# Mutational analysis of a minibinder against an Elsinoe Fido domain

The target is a Fido domain-containing protein from Elsinoe.

Target sequence: MATIRSTHFLTAANVQTLHRLIMGMEIPLSQPSMLSSACESPANLQHYTGETNKFQIASHLAEKVARNHPFQDGNKRTSLLAADVFLRLNGAHLSVGGSQAIDELANAQVNVVTGRWTGEELGKYYQKIGTH

Starting binder sequence: EDIFKLFFENDIFQEIIYIIVESEDEEEIIEKLKKYAEKYDKNSEEFKQIKKVIDRVMAFVKKEKGGK

Predicted structure:
């Protein structure tokens, strides 16, 4: 790559808007600092490790939102949407072929929350199903 | 109804996502979404889906202003 564009990261405000959209109501943050921490973590990953794989950065965001549990409800669905939005801002997206594919994506979030998958494994899954 | 699935099911959501992320507040989101919706016939599936997002955001604006 001769030229590197700046990565576009989501803010906590962006993620709160996404969360409200999918929940259909305001659901309070249980720990606002946990949302801020989750939203800052992808930039920290990139900065400290040199990670350039957008799907690994996206899965890191999803892992932190789902595991940090910043909202009282809807954290897993919000984590998945935030990852896809991050990818779309950065020239990729998760490919979906209908509601069954969406259910498979949601199950990947369950794997991360339950410890069956690491964030790295989630990122490999995203890369397998993603388009850039 | 299930707006979560809409984000993954339709090509229009790329533009909707840009509008949501790049706008400063919900009023700007609504304004830009309405303008984007004008590209589509009001009977199209695309218009209906953009309208669902508009309606959802409008409900938050009303709730925040009149939630007393």
């Amino acid at each position: 790559m001769a030229t590197i564009r700046s990565t576009h990261f989501l803010t906590a405000a962006n993620v709160q808007t996404l969360h409200r959209l999918i929940m259909g109501m305001e659901i309070p943050l249980s720990q606002p600092s946990m949302l801020s921490s989750a939203c800052e973590s992808p930039a920290n990953l990139q900065h400290y490790t040199g990670e350039t794989n957008k799907f690994q950065i996206a899965s890191h965001l999803a892992e932190k939102v789902a595991r940090n549990h910043p909202f009282q409800d809807g954290n897993k669905r919000t984590s998945l949407l935030a990852a896809d939005v991050f990818l779309r801002l950065n020239g990729a997206h998760l490919s979906v072929g209908g509601s069954q594919a969406i259910d498979e994506l949601a199950n990947a979030q369950v794997n991360v929350v339950t410890g069956r998958w690491t964030g790295e494994e989630l990122g490999k899954y995203y890369q397998k199903i993603g388009t850039h | 109804e299930d707006i979560f699935k809409l984000f993954f099911e339709n090509d229009i959501f790329q533009e909707i996502i840009y509008i949501i992320v790049e706008s400063e507040d919900e009023e700007e989101i609504i304004e830009k979404l309405k303008k984007y919706a004008e590209k589509y016939d009001k009977n199209s599936e695309e218009f209906k889906q953009i309208k669902k997002v508009i309606d959802r955001v409008m409900a938050f604006v009303k709730k925040e202003k009149g939630g007393k």

All structures and outcomes here are computed predictions, and none has been tested experimentally.

## 1. Q14D/R56M

This variant scores level with the starting design. In binder helix 2, D14 replaces glutamine's hydrogen bonds to target R88 with a salt bridge. In helix 4, M56 gives up arginine's backbone hydrogen bond to target L21 and its packing against L21 and G24. The effects may cancel, or both may be small.

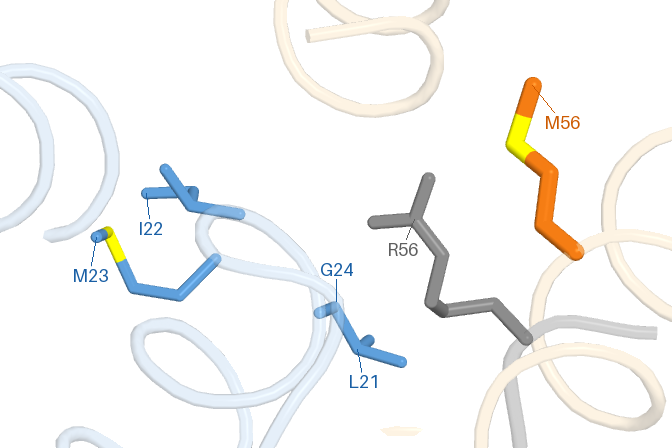
R56M near target L21, I22, M23 and G24, with the old side chain gray, the new one orange and target residues blue. Throughout, dashed lines are the polar contacts of just the one model drawn; the text counts only contacts that most of the models share.

## 2. E9N/R56S

The score is again essentially unchanged. In binder helix 1, N9 loses the packing against target I102 and only grazes V96, while the short S56 scarcely reaches target R20 and L21. Neither original contact appears essential.

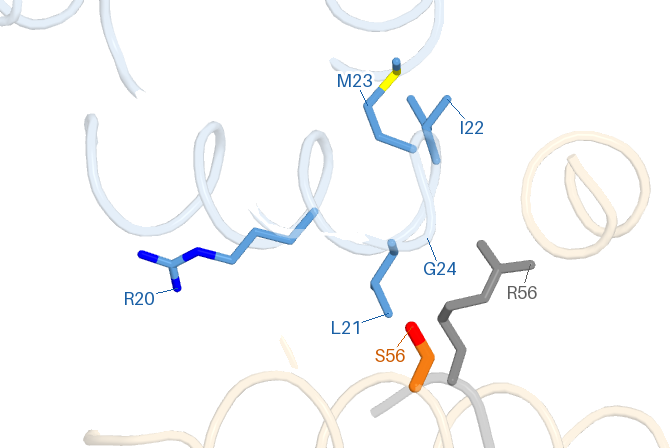
R56S beside target R20, L21, I22, M23 and G24.

## 3. F60L/K63R

These helix 4 mutations yield a predicted gain and become the running best. Binder L60 covers the same target residues as phenylalanine did (R20, L21, G24 and M25), so an aromatic ring seems unnecessary. Position 63 trades a faint contact with target M25 for one with G24. Such similar contacts leave the gain unexplained.

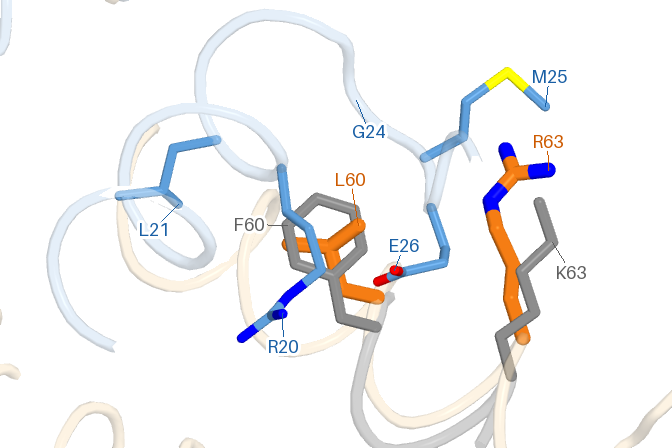
F60L/K63R with target R20, L21, G24, M25 and E26.

## 4. Q14D/R56K

The variant ties with the running best. Binder D14 again pairs with target R88, and the backbone of binder I12 gains a hydrogen bond to that arginine. K56 keeps a positive charge but holds no lasting target contact, perhaps offsetting any benefit.

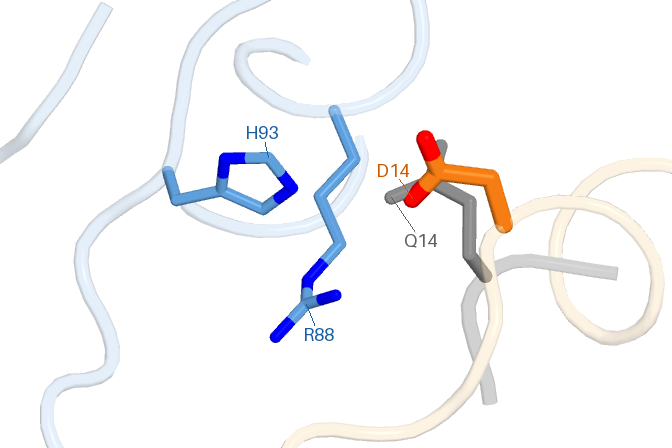
Q14D with target R88 and H93.

## 5. Q14D/E64R

This pair is superior by the score and is carried forward. Binder D14 and I12 engage target R88 as in the previous variant, while the retained R56 adds a backbone hydrogen bond to target I22. In helix 4, R64 makes no stable contact but removes a negative charge from beside target E26. Better charge complementarity is a plausible cause, though neither mutation is tested alone.

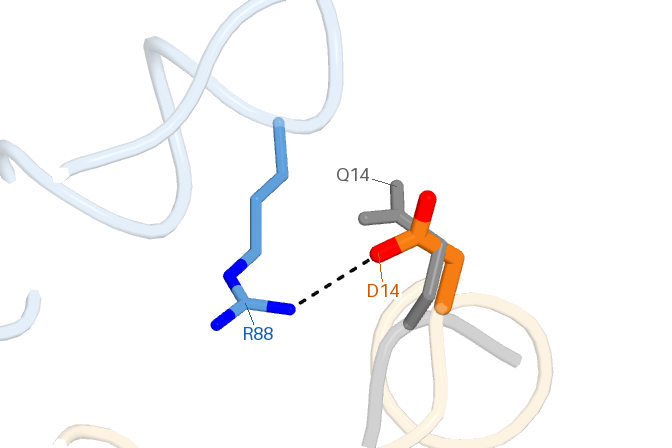
Q14D beside target R88.

## 6. I20G

A large predicted loss follows this single mutation. Binder I20, in helix 2, packs against target L21, and with glycine the complex can no longer be modelled with confidence. Glycine removes a hydrophobic side chain and tends to destabilize helices, so both interface and fold may suffer.

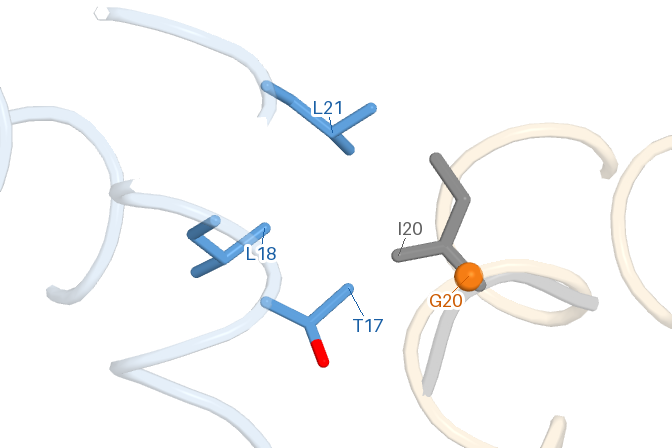
I20G near target T17, L18 and L21.

## 7. D14E/I17A

The variant is inferior by the score. Binder E14 keeps its charge but loses the salt bridge to target R88, suggesting that side-chain length matters. One helical turn along, A17 only brushes target V85 and R88, against which isoleucine packed. Either change could be responsible.

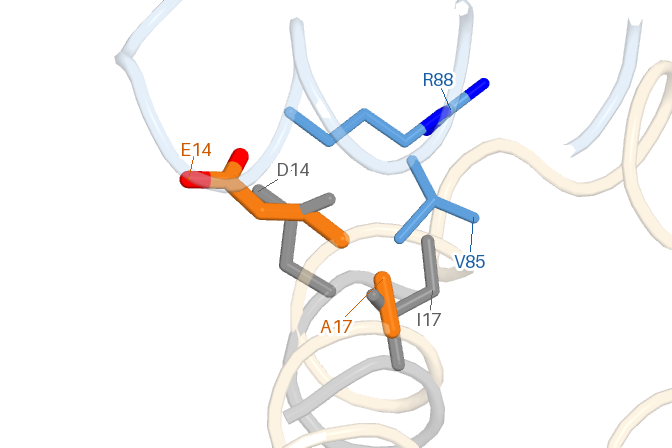
D14E/I17A with target V85 and R88.

## 8. I3E/I17V

Together these mutations give a predicted loss. In binder helix 1, E3 abandons the contact with target L21, a nonpolar surface poorly suited to a carboxylate. V17 still packs against target V85 and R88 and adds L89. Position 3 is thus the likelier cause, although binder L60 also loses its hold on target L21.

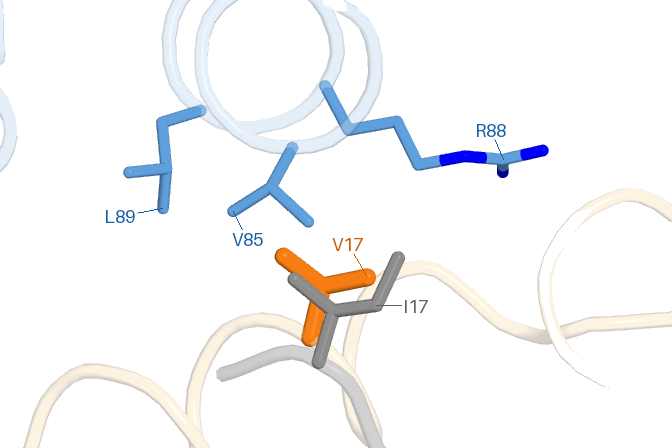
I17V with target V85, R88 and L89.

## 9. N10I/R63L

No appreciable change in score results. Binder N10, in helix 1, has no persistent target contact, and isoleucine merely skims target R88. L63 cannot form the hydrogen bond that R63 makes to the backbone of target G24 in the running best, so that bond appears dispensable.

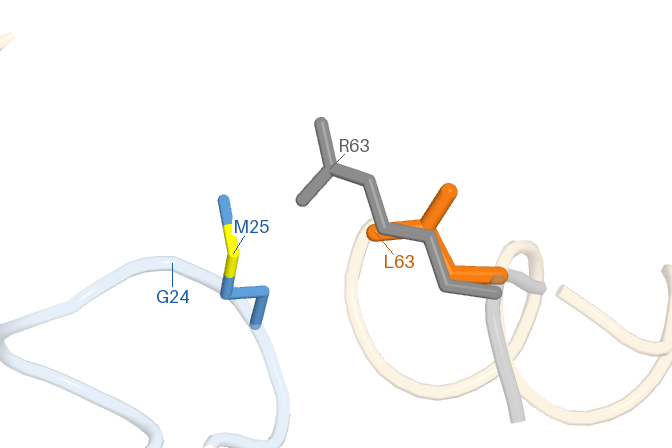
R63L beside target G24 and M25.

## 10. F4E/L60E

The variant is far inferior by the score. In binder helix 1, E4 forms a salt bridge with target R77 but forfeits phenylalanine's packing against R77, L80 and I102. E60 keeps only marginal contact with target L21 and G24. One new ion pair apparently cannot repay the loss of hydrophobic packing at two sites.

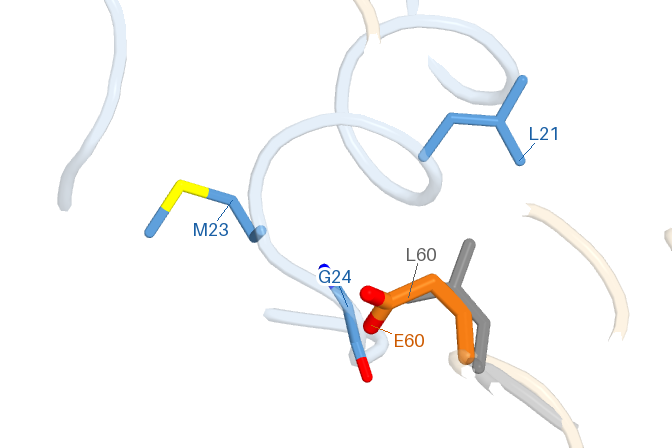
L60E near target L21, M23 and G24, with the old binder laid onto the new pose.

## 11. F8N/E26L

The outcome is a predicted loss. Binder F8, in helix 1, lies against target L80, L81, D84, V96, I102 and L105, a mostly hydrophobic patch that the small, polar asparagine leaves largely uncovered. In binder helix 3, L26 gives up the salt bridge to target R20. Both changes plausibly contribute.

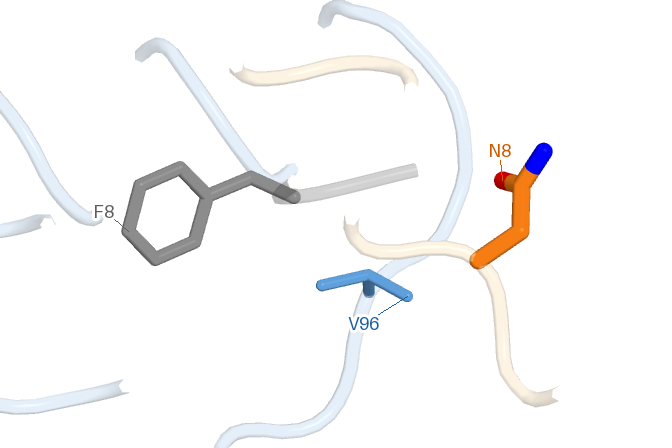
F8N near target V96, with the old binder laid onto the new pose.

## 12. D14A/I29L

By the score, this variant is inferior to the running best. Binder A14 cannot pair with target R88, and the backbone hydrogen bond from binder I12 disappears too. In helix 3, L29 loses only a slight contact with target T17, which makes position 14 the more probable cause.

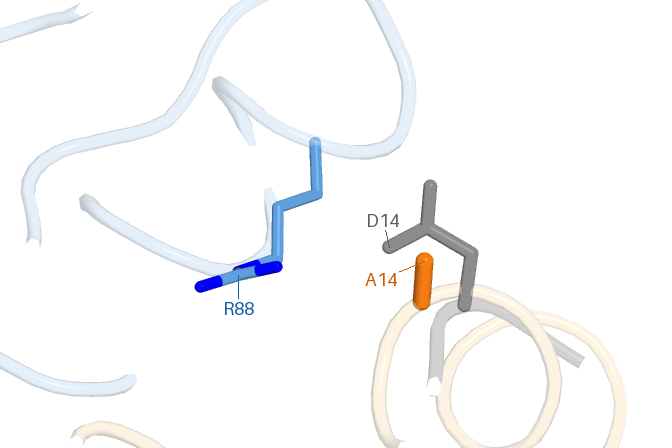
D14A beside target R88.

## 13. F7K/F8L

These neighbouring helix 1 mutations produce a large predicted loss. Binder F7 packs against target L81 and V85, next to the patch covered by F8, but neither K7 nor L8 maintains a target contact. The binder shifts, and its I3 and F4 also lose packing, suggesting that the aromatic pair helps seat the whole helix.

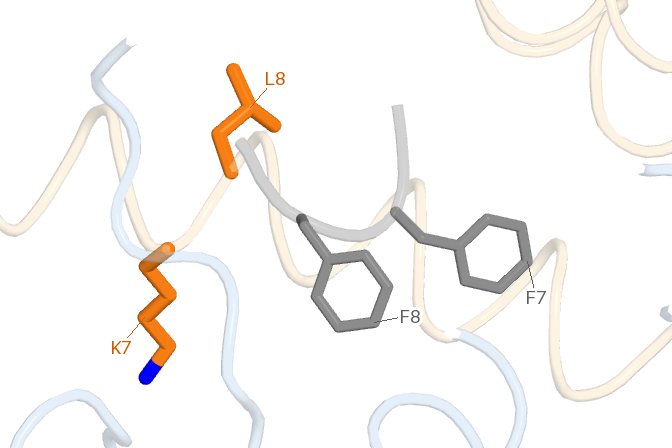
F7K/F8L, with the old binder laid onto the new pose and no target residue close enough to draw.

## 14. F7W/R56L

The variant and the running best are about equal. Binder W7 preserves the packing against target L81 and V85 and adds a hydrogen bond to D84, so a larger ring seems to fit. L56 loses arginine's backbone hydrogen bonds to target L21 and I22, which could mask a benefit from tryptophan.

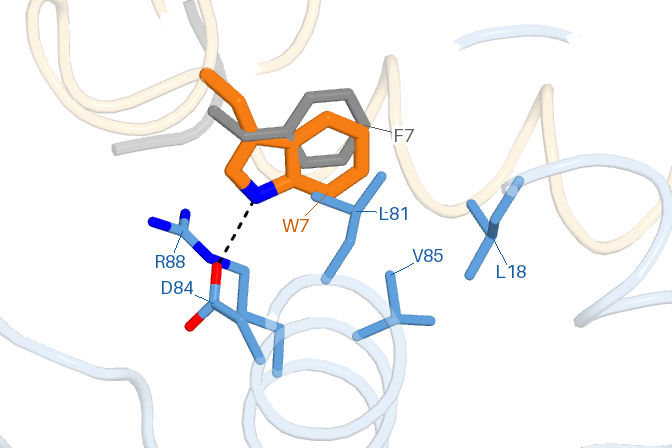
F7W among target L18, L81, D84, V85 and R88.

## 15. E26D

Shortening this helix 3 side chain brings a predicted gain, and the variant becomes the running best. Binder D26 keeps the salt bridge to target R20. Elsewhere, binder R64 now pairs with target E26 and binder F4 packs against target I22, while binder R56 loses its bond to I22. The shorter acid may let the binder settle more favorably.

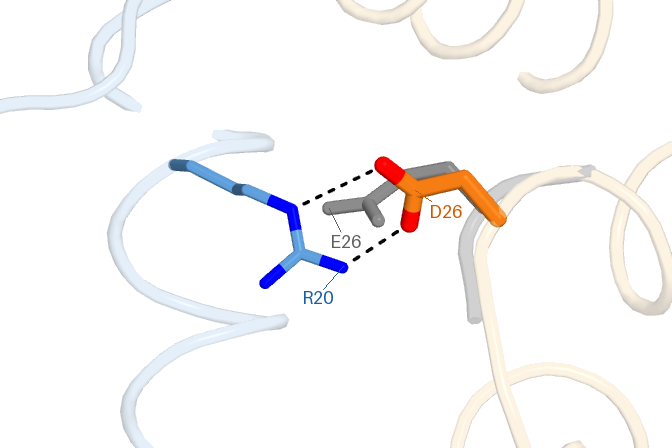
Binder mutation E26D beside target R20.

## 16. E1M

This mutation is neutral by the score and is not kept. At the binder's N-terminus, glutamate lies only loosely against target I22 and R77, and methionine finds no consistent partner. Contacts along helix 1 rearrange without net benefit.

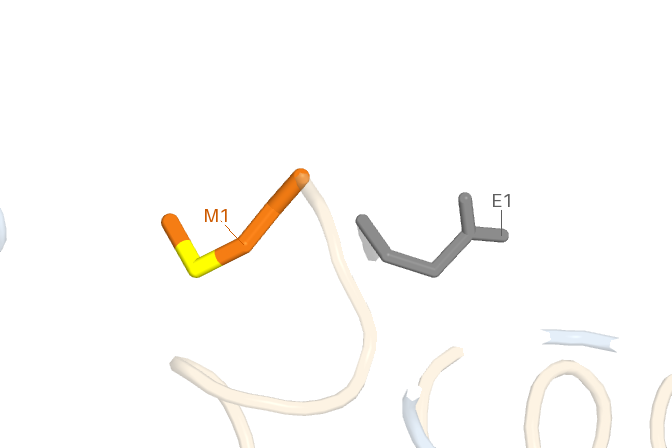
E1M, with the old binder laid onto the new pose and no target residue close enough to draw.

## What the target wants from a binder

The best design overall is variant 15, carrying Q14D/E26D/F60L/K63R/E64R. It is far superior to the starting design by the score, and its interface is confidently predicted.

Final binder sequence: EDIFKLFFENDIFDEIIYIIVESEDDEEIIEKLKKYAEKYDKNSEEFKQIKKVIDRVMALVKRRKGGK

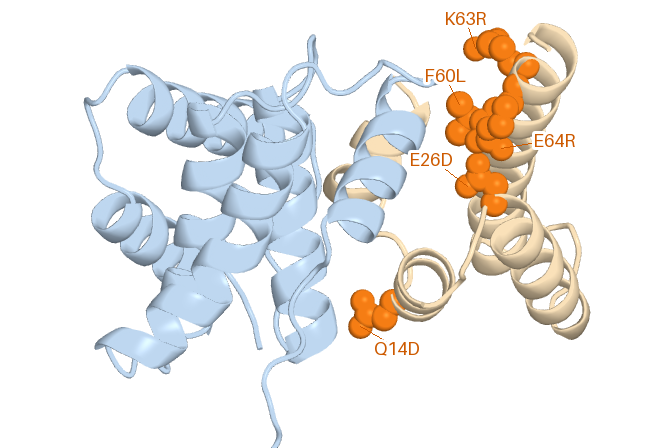
The final complex, with the target pale blue, the binder pale orange and side chains that differ from the start as orange spheres.

The predictions favor a hydrophobic centre. Binder positions 4, 7 and 8 are best left aromatic, covering the target surface around L80, L81 and I102, with tryptophan tolerated at 7. Nonpolar side chains at binder positions 3, 20 and 60 cover target L21, and isoleucine or perhaps valine at 17 meets target V85 and R88.

Around this centre, the models favor complementary charges: aspartate at binder positions 14 and 26, facing target R88 and R20 respectively, and arginine at 64 near target E26. Binder positions 1, 9, 10, 56 and 63 appear more permissive.

The changes to avoid are glycine at binder position 20, charged or small residues at the hydrophobic positions, and loss of the salt bridge to target R88. Because most mutations are tested in pairs, these preferences are largely inferred, and only I20G and E26D tie a predicted loss or gain to a single mutation.